Interface mutations in a nanobody designed against an Mss4-like protein

The starting design is a 121-residue nanobody (VHH) that sits on a yeast Mss4-like protein, mainly through its CDR2 and CDR3 loops. All structures and binding effects described here come from computation, not experiment.

Target sequence: MPIKSYSDLGGKWPTGIVRCPFDSCNTRIIALTPQLASTEVLLENAPSMAAQGKSFLQVNDVWDFDNVGVSRTAPDLEKSEAVGQLSKVERLLICGECDKGPIGFAGYVNAQDSDVKNLRYYLSCDTVKYDV

Starting design: EVQLLESGGGEVQPGGSLRLSCAASGFPVSSSTTHWYRQAPGKQREWVSTIFGSGVTYYASSVKGRFTISRDNAKNTLYLQMSSLRAEDTAVYYCAKGGFFKVHKETQDYWGQGTLVTVKP

Here is the predicted structure of the unmutated complex.
Amino acid sequence: MPIKSYSDLGGKWPTGIVRCPFDSCNTRIIALTPQLASTEVLLENAPSMAAQGKSFLQVNDVWDFDNVGVSRTAPDLEKSEAVGQLSKVERLLICGECDKGPIGFAGYVNAQDSDVKNLRYYLSCDTVKYDV
Amino acid sequence: EVQLLESGGGEVQPGGSLRLSCAASGFPVSSSTTHWYRQAPGKQREWVSTIFGSGVTYYASSVKGRFTISRDNAKNTLYLQMSSLRAEDTAVYYCAKGGFFKVHKETQDYWGQGTLVTVKP
């Protein structure tokens, strides 16, 4: 029942549900599995999210989300440096139910890539909440 | 019943400033994610700026440092303050609600009619 923040997890990753953090929404974003937890990564140059923090979970297939909105195109977002393995950041993520965010971002490993199936998605650990 | 109406466009000299307004109805701008886009003659529509319900803002690199997105929640109005305008900023500017592909849901985007900004060469 108690919804936990990233800091409340204390460096441990239980199984459960990643949920929208915004008031009165609480919709499912994605299942929290050991596989997802193992993707945790620190991204120093990540774009600003609704909450501060540099830890992210990587989602490789947008259809793994139960609920997410992906912006159409935001090229040259935060003009500059690579973010982790991404050579460009091109999308921002919102909760697909309440339209609030940003809860994450997405981009391409290869700057010349434009095939949306090759987008890599990052979900902000500090922004979302955990029903575990 | 969602409606968006832009105003404030016009002619301006290079280096000049304009403030665009987008009067919104049918939804509260205070909790919504809203955007400015623009379309230059013969070009595809391009993203300019976004403000999230949380207040977080983002800008296209071509306008960052020169344009500011903001909103007045009491007037339910979105703004784009443009400064240091250049000839390449000449375009029809649109405000928009939506602009997101939603997994497992239908996507609905709403656009205004646009307001023309002309920066003289």

Numbering is sequential along each chain, with no antibody scheme, and residues belong to the nanobody unless assigned to the target. CDR3 runs beside a short target strand, pairing with the backbone of target V68, V70 and R72. Its K102, K105 and D109 form salt bridges with target D99, E97 and R72, respectively. In CDR2, F52 and Y58 cover a largely nonpolar surface around target L92. Each variant is built on the baseline, the best design so far, and compared with it.

Variant 1. T34M+G53A+Q108P alters one residue in each CDR, none of which has a lasting contact with the target. The variant underperforms in silico, and the starting design remains the baseline. A53 now rests against target K100, while M34 and P108 make no persistent contact. The contacts do not explain the loss, although proline may restrict the backbone at the base of CDR3.

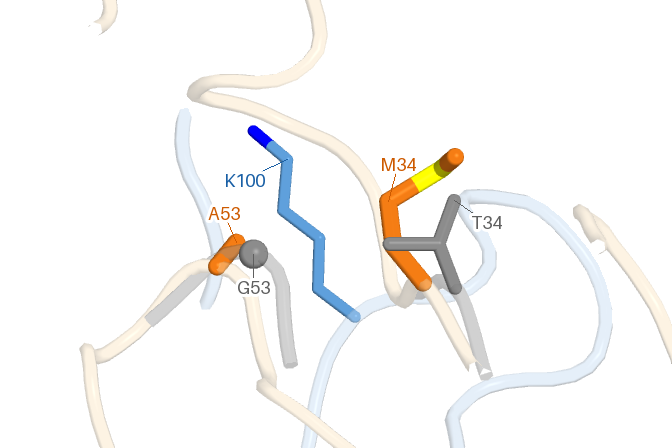
G53A and T34M are shown with target K100, with old side chains in gray, new ones in orange and target residues in blue. Throughout, dashed lines are the polar contacts of just the one model drawn; the description keeps to bonds found in a majority of the models.

Variant 2. In S31Y+T33R+Y58M, the outgoing S31 grazes target K100 and T33 hydrogen-bonds to the backbone of target D99. Y58 lies against target P47, L77 and L92 and bonds to the backbone of target S48. Predicted binding is far worse, and the mutations are dropped. The nanobody cannot be placed reliably, so its new contacts are unknown. Crowding in CDR1 and loss of the tyrosine are both possible causes.

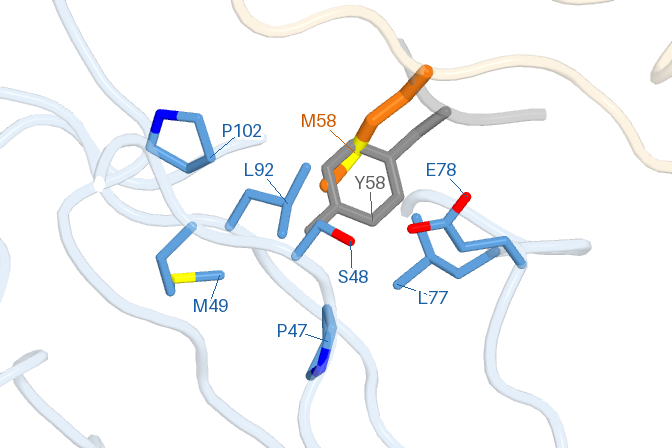
Y58M is shown with nearby target residues, including P47, S48, L77 and L92.

Variant 3. H104R replaces a CDR3 histidine that contacts target W63 and D66 and hydrogen-bonds to the backbone of target F65. It performs about as well as the baseline in silico and is not adopted. Arginine keeps the contacts with target F65 and D66 and trades packing against target W63 for a bond to its backbone, apparently an even exchange.

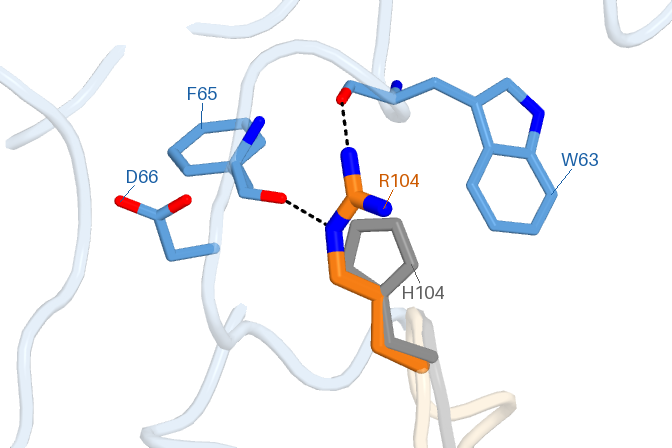
H104R is shown beside target W63, F65 and D66.

Variant 4. Y58S removes the CDR2 ring that spans target P47, L77 and L92, along with its hydrogen bond to target S48. This variant is predicted to bind far worse, so Y58 stays. Serine only brushes target L77 and L92 and is probably too short and polar to cover this patch.

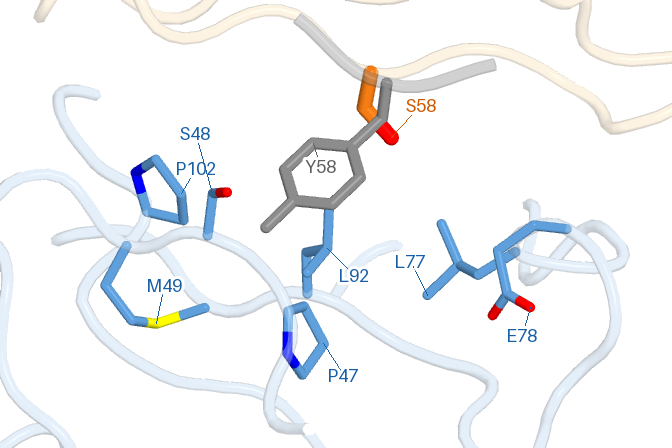
Y58S is shown at the target surface around P47, S48, L77 and L92.

Variant 5. S31D+T34M+S54T changes S31, at the edge of target K100; T34, which has no stable partner; and S54, which contacts target A50 and bonds to the backbone of target G101. The combination outperforms the starting design in silico and becomes the baseline. D31 packs against target K100, and T54 keeps the serine's contacts while also reaching target F22. Complementary charge and an added methyl group may both help, but their effects are not separated.

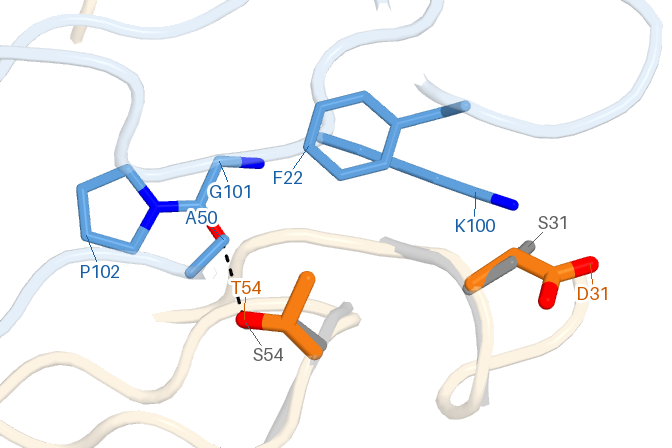
S54T and S31D are shown with target F22, A50, K100, G101 and P102.

Variant 6. D31S+T54S+H104R restores two serines, at positions touching target K100 and target F22, A50 and G101, and again replaces the histidine beside target W63 and D66. It underperforms in silico and is set aside. Packing against target F22 disappears, contact with target K100 fades, and R104 sits as before. Since H104R alone is roughly neutral, the reversions are the likely cause, which supports a role for D31, T54 or both.

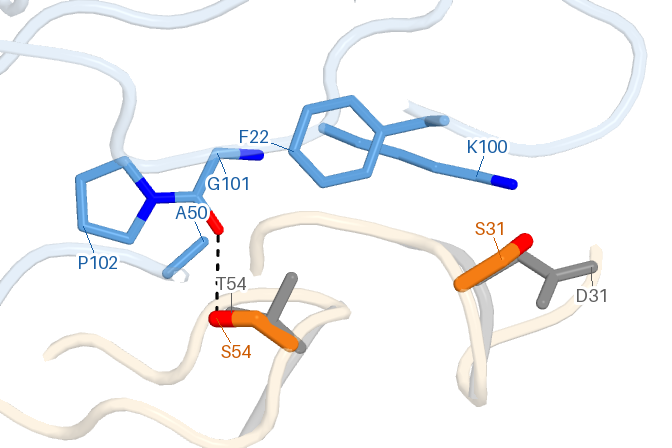
T54S and D31S are shown near target F22, A50, K100 and G101.

Variant 7. F100D+K102V changes the middle of CDR3. F100 lies across target G69, V70, S71 and I94, while K102 bonds to the backbone of target G96 and pairs with target D99. The variant is predicted to bind far worse and is discarded. No dependable binding arrangement emerges. Placing a charge on a largely nonpolar site while removing a salt bridge could account for this.

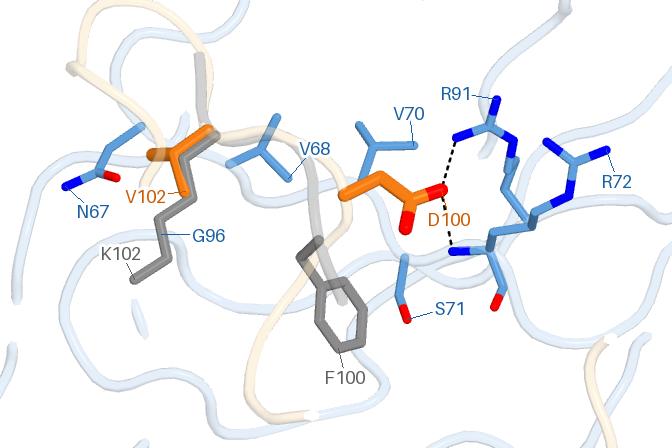
F100D and K102V are shown with target residues including V70, S71, R72 and G96.

Variant 8. G99L adds a side chain to a CDR3 residue whose backbone hydrogen-bonds to that of target R72. Predicted binding improves, and L99 joins the baseline. Leucine keeps this bond without adding a contact of its own. Elsewhere, D31 gains a salt bridge with target K100 and framework W47 meets target D76. The benefit may be indirect, perhaps because the loop is less flexible without glycine.

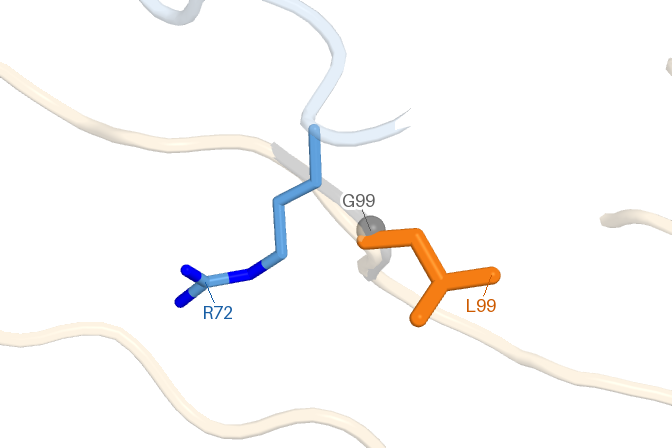
G99L is shown next to target R72.

Variant 9. Y59R replaces a CDR2 tyrosine that only skims target D76, L77 and E78. Computed binding is essentially unchanged, and the baseline keeps Y59. Arginine makes only glancing contact with target D76, and S61 loses its packing against target E78. No salt bridge forms despite the nearby acids, suggesting a peripheral position.

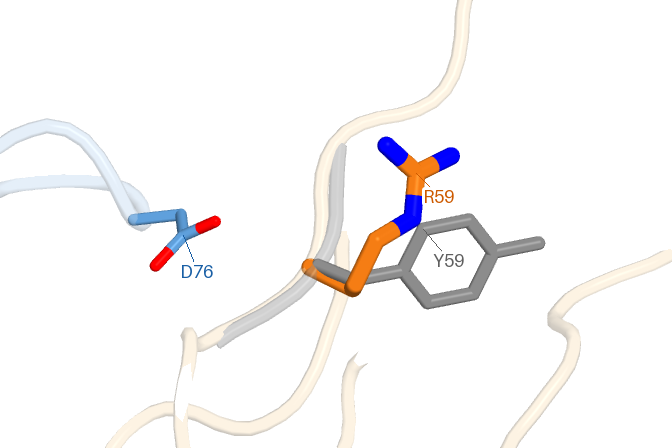
Y59R is shown with target D76.

Variant 10. L99D+F100Q puts polar side chains where L99 pairs with the backbone of target R72 and F100 covers the target strand and I94. It underperforms by a wide margin in silico, and neither mutation is kept. The new aspartate touches target I94 but lies close to target D99, a like charge. Q100 bonds to target V70 and R91, and framework contacts shift. The new bonds probably cannot offset charge repulsion and lost aromatic packing.

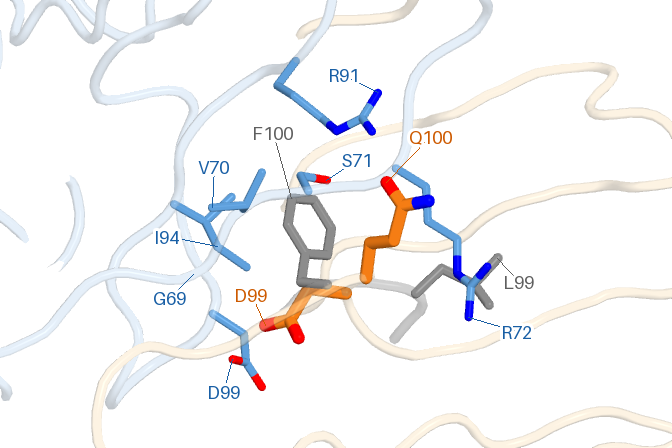
F100Q and L99D are shown with target residues including V70, R91, I94 and D99.

Variant 11. Y58L substitutes an aliphatic side chain for the tyrosine that contacts target P47, S48, L77 and L92. The variant is predicted to bind worse, leaving the baseline unchanged. Leucine still packs against target L77 and L92 but loses target P47 and the bond to target S48. D31 also loses its salt bridge. Together with Y58S, this suggests that the site needs the tyrosine's reach and hydroxyl as well as nonpolar bulk.

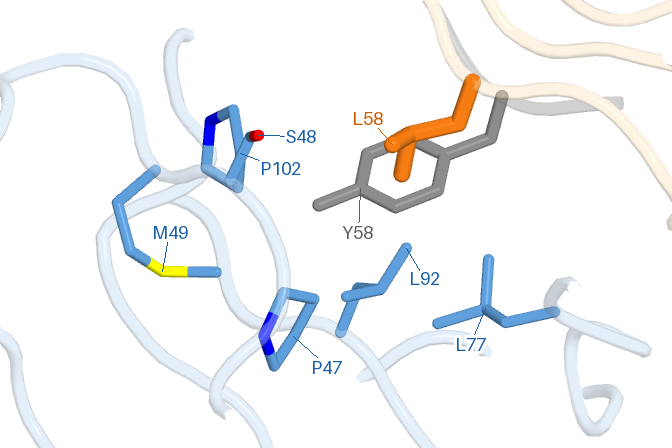
Y58L is shown among target residues including P47, S48, L77 and L92.

Variant 12. D31G+F101I+T107S alters D31, paired with target K100; F101, resting on target W63 and V70; and T107, hydrogen-bonded to target R72. The result is level with the baseline in silico and is not carried forward. The salt bridge and the bond from position 107 vanish. I101 retains its backbone bond to target V70, and both it and L99 now pack against target R72. Either the lost contacts matter little or the new ones compensate.

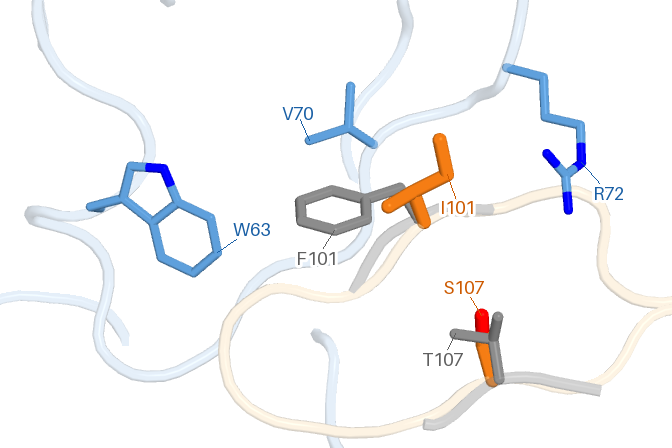
F101I and T107S are shown with target W63, V70 and R72.

Variant 13. F52L+F100M+F101W exchanges three phenylalanines. F52 covers target L92, I94, G101 and P102, F100 lies on the target strand, and F101 meets target W63 and V70. Predicted binding is far worse, so all three stay. L52 loses target L92 and M100 loses target G69, although W101 adds target V62. In CDR1, the D31 salt bridge and T33 hydrogen bond also break. Shape appears to matter beyond hydrophobicity, but no single mutation can be blamed.

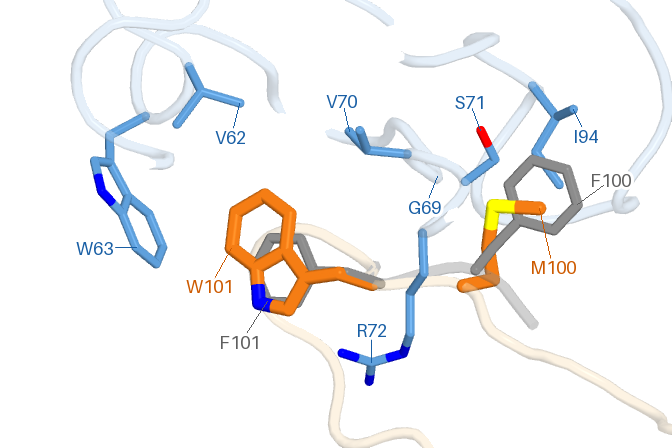
F100M and F101W are shown with target residues including V62, W63, V70 and I94.

Variant 14. G53A+T107S changes a CDR2 glycine with no lasting contact and the CDR3 threonine bonded to target R72. The pair outperforms the baseline in silico and is carried forward. A53 packs against target K100 as D31 gives up its own packing there. S107 scarcely reaches target R72, which gains a hydrogen bond from the F100 backbone. Either mutation could supply the gain. With G53A and T34M now both in improved designs, Q108P becomes the likeliest liability in variant 1.

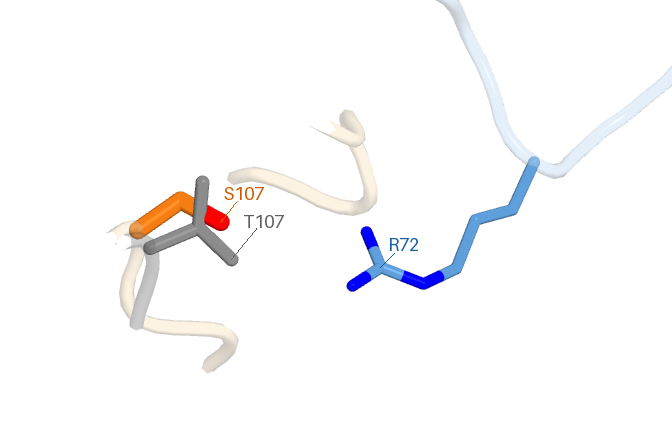
T107S is shown beside target R72.

Variant 15. F52T+K102L replaces the ring over target L92, I94, G101 and P102 and the lysine that engages target G96 and D99. This variant is predicted to bind worse and is not retained. T52 bonds to the backbone of target G101 but loses target L92 and I94, while L102 makes only faint contacts. Reduced nonpolar burial and the missing salt bridge are both plausible reasons.

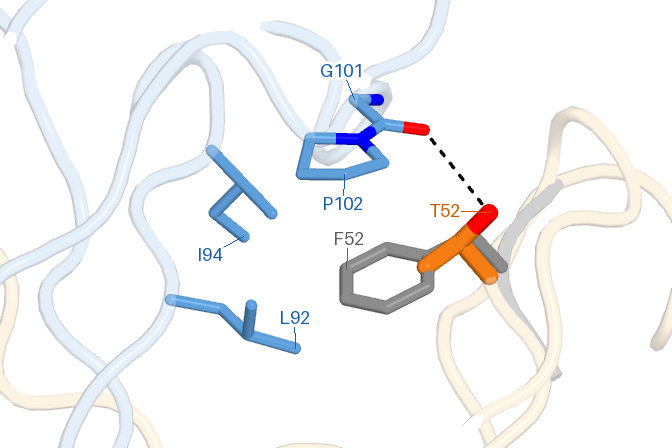
F52T is shown with target L92, I94, G101 and P102.

Variant 16. Y59F+F100V modifies Y59, at the fringe of target D76, and F100, which covers target G69, V70, S71 and I94 and bonds to target R72. It underperforms in silico, and the baseline stands. F59 remains marginal, while V100 loses target S71 and the bond to target R72. Because position 59 tolerates arginine, the smaller side chain at position 100 is the more probable cause.

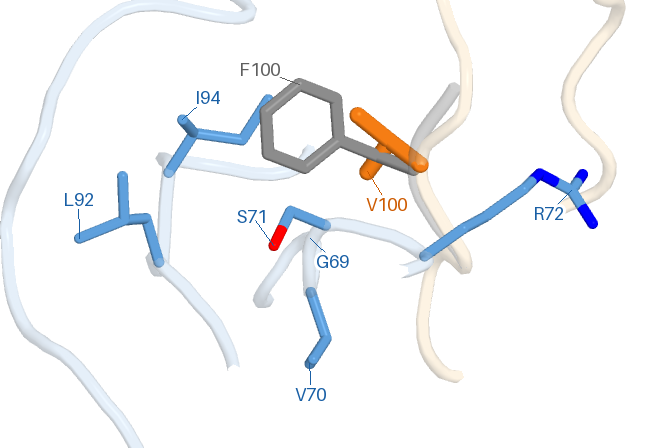
F100V is shown with target residues including G69, V70, S71, R72 and I94.

The best design is variant 14, which carries S31D+T34M+G53A+S54T+G99L+T107S. It is predicted to bind far better than the starting design, and its interface is modelled with confidence.

Final design: EVQLLESGGGEVQPGGSLRLSCAASGFPVSDSTMHWYRQAPGKQREWVSTIFATGVTYYASSVKGRFTISRDNAKNTLYLQMSSLRAEDTAVYYCAKGLFFKVHKESQDYWGQGTLVTVKP

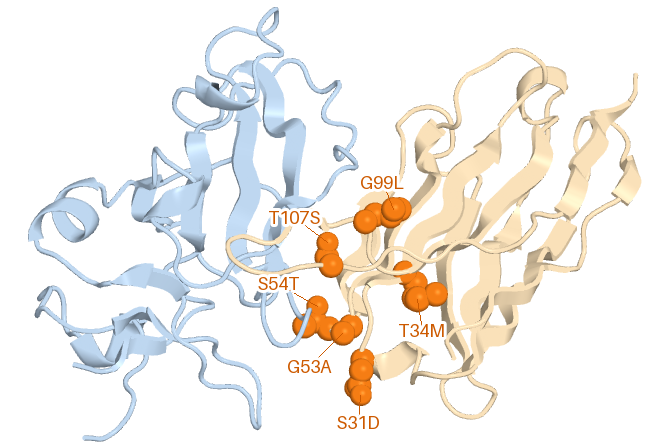
The final complex is shown with the target in pale blue, the nanobody in pale orange and side chains that differ from the start as orange spheres.

Against this target, the predictions favor aromatic residues at the main packing sites: tyrosine at 58 against target P47, S48 and L92, phenylalanine at 52 over target L92 and I94, and phenylalanine at 100 along the target strand. The evidence is clearest for Y58, the only one mutated alone. The predictions also favor keeping the CDR3 backbone pairing and complementary charges, including K102 opposite target D99, although the K105 and D109 salt bridges are untested. Gains accompany modest additions around this core: leucine in place of glycine at 99 and, within combinations, alanine at 53, threonine at 54 and aspartate at 31, near target K100 and F22. Positions 59 and 104 accept arginine without benefit. The predictions disfavor smaller or polar replacements for the aromatic anchors and, less certainly, an acid beside target D99, bulky residues at 31 and 33, and proline at 108.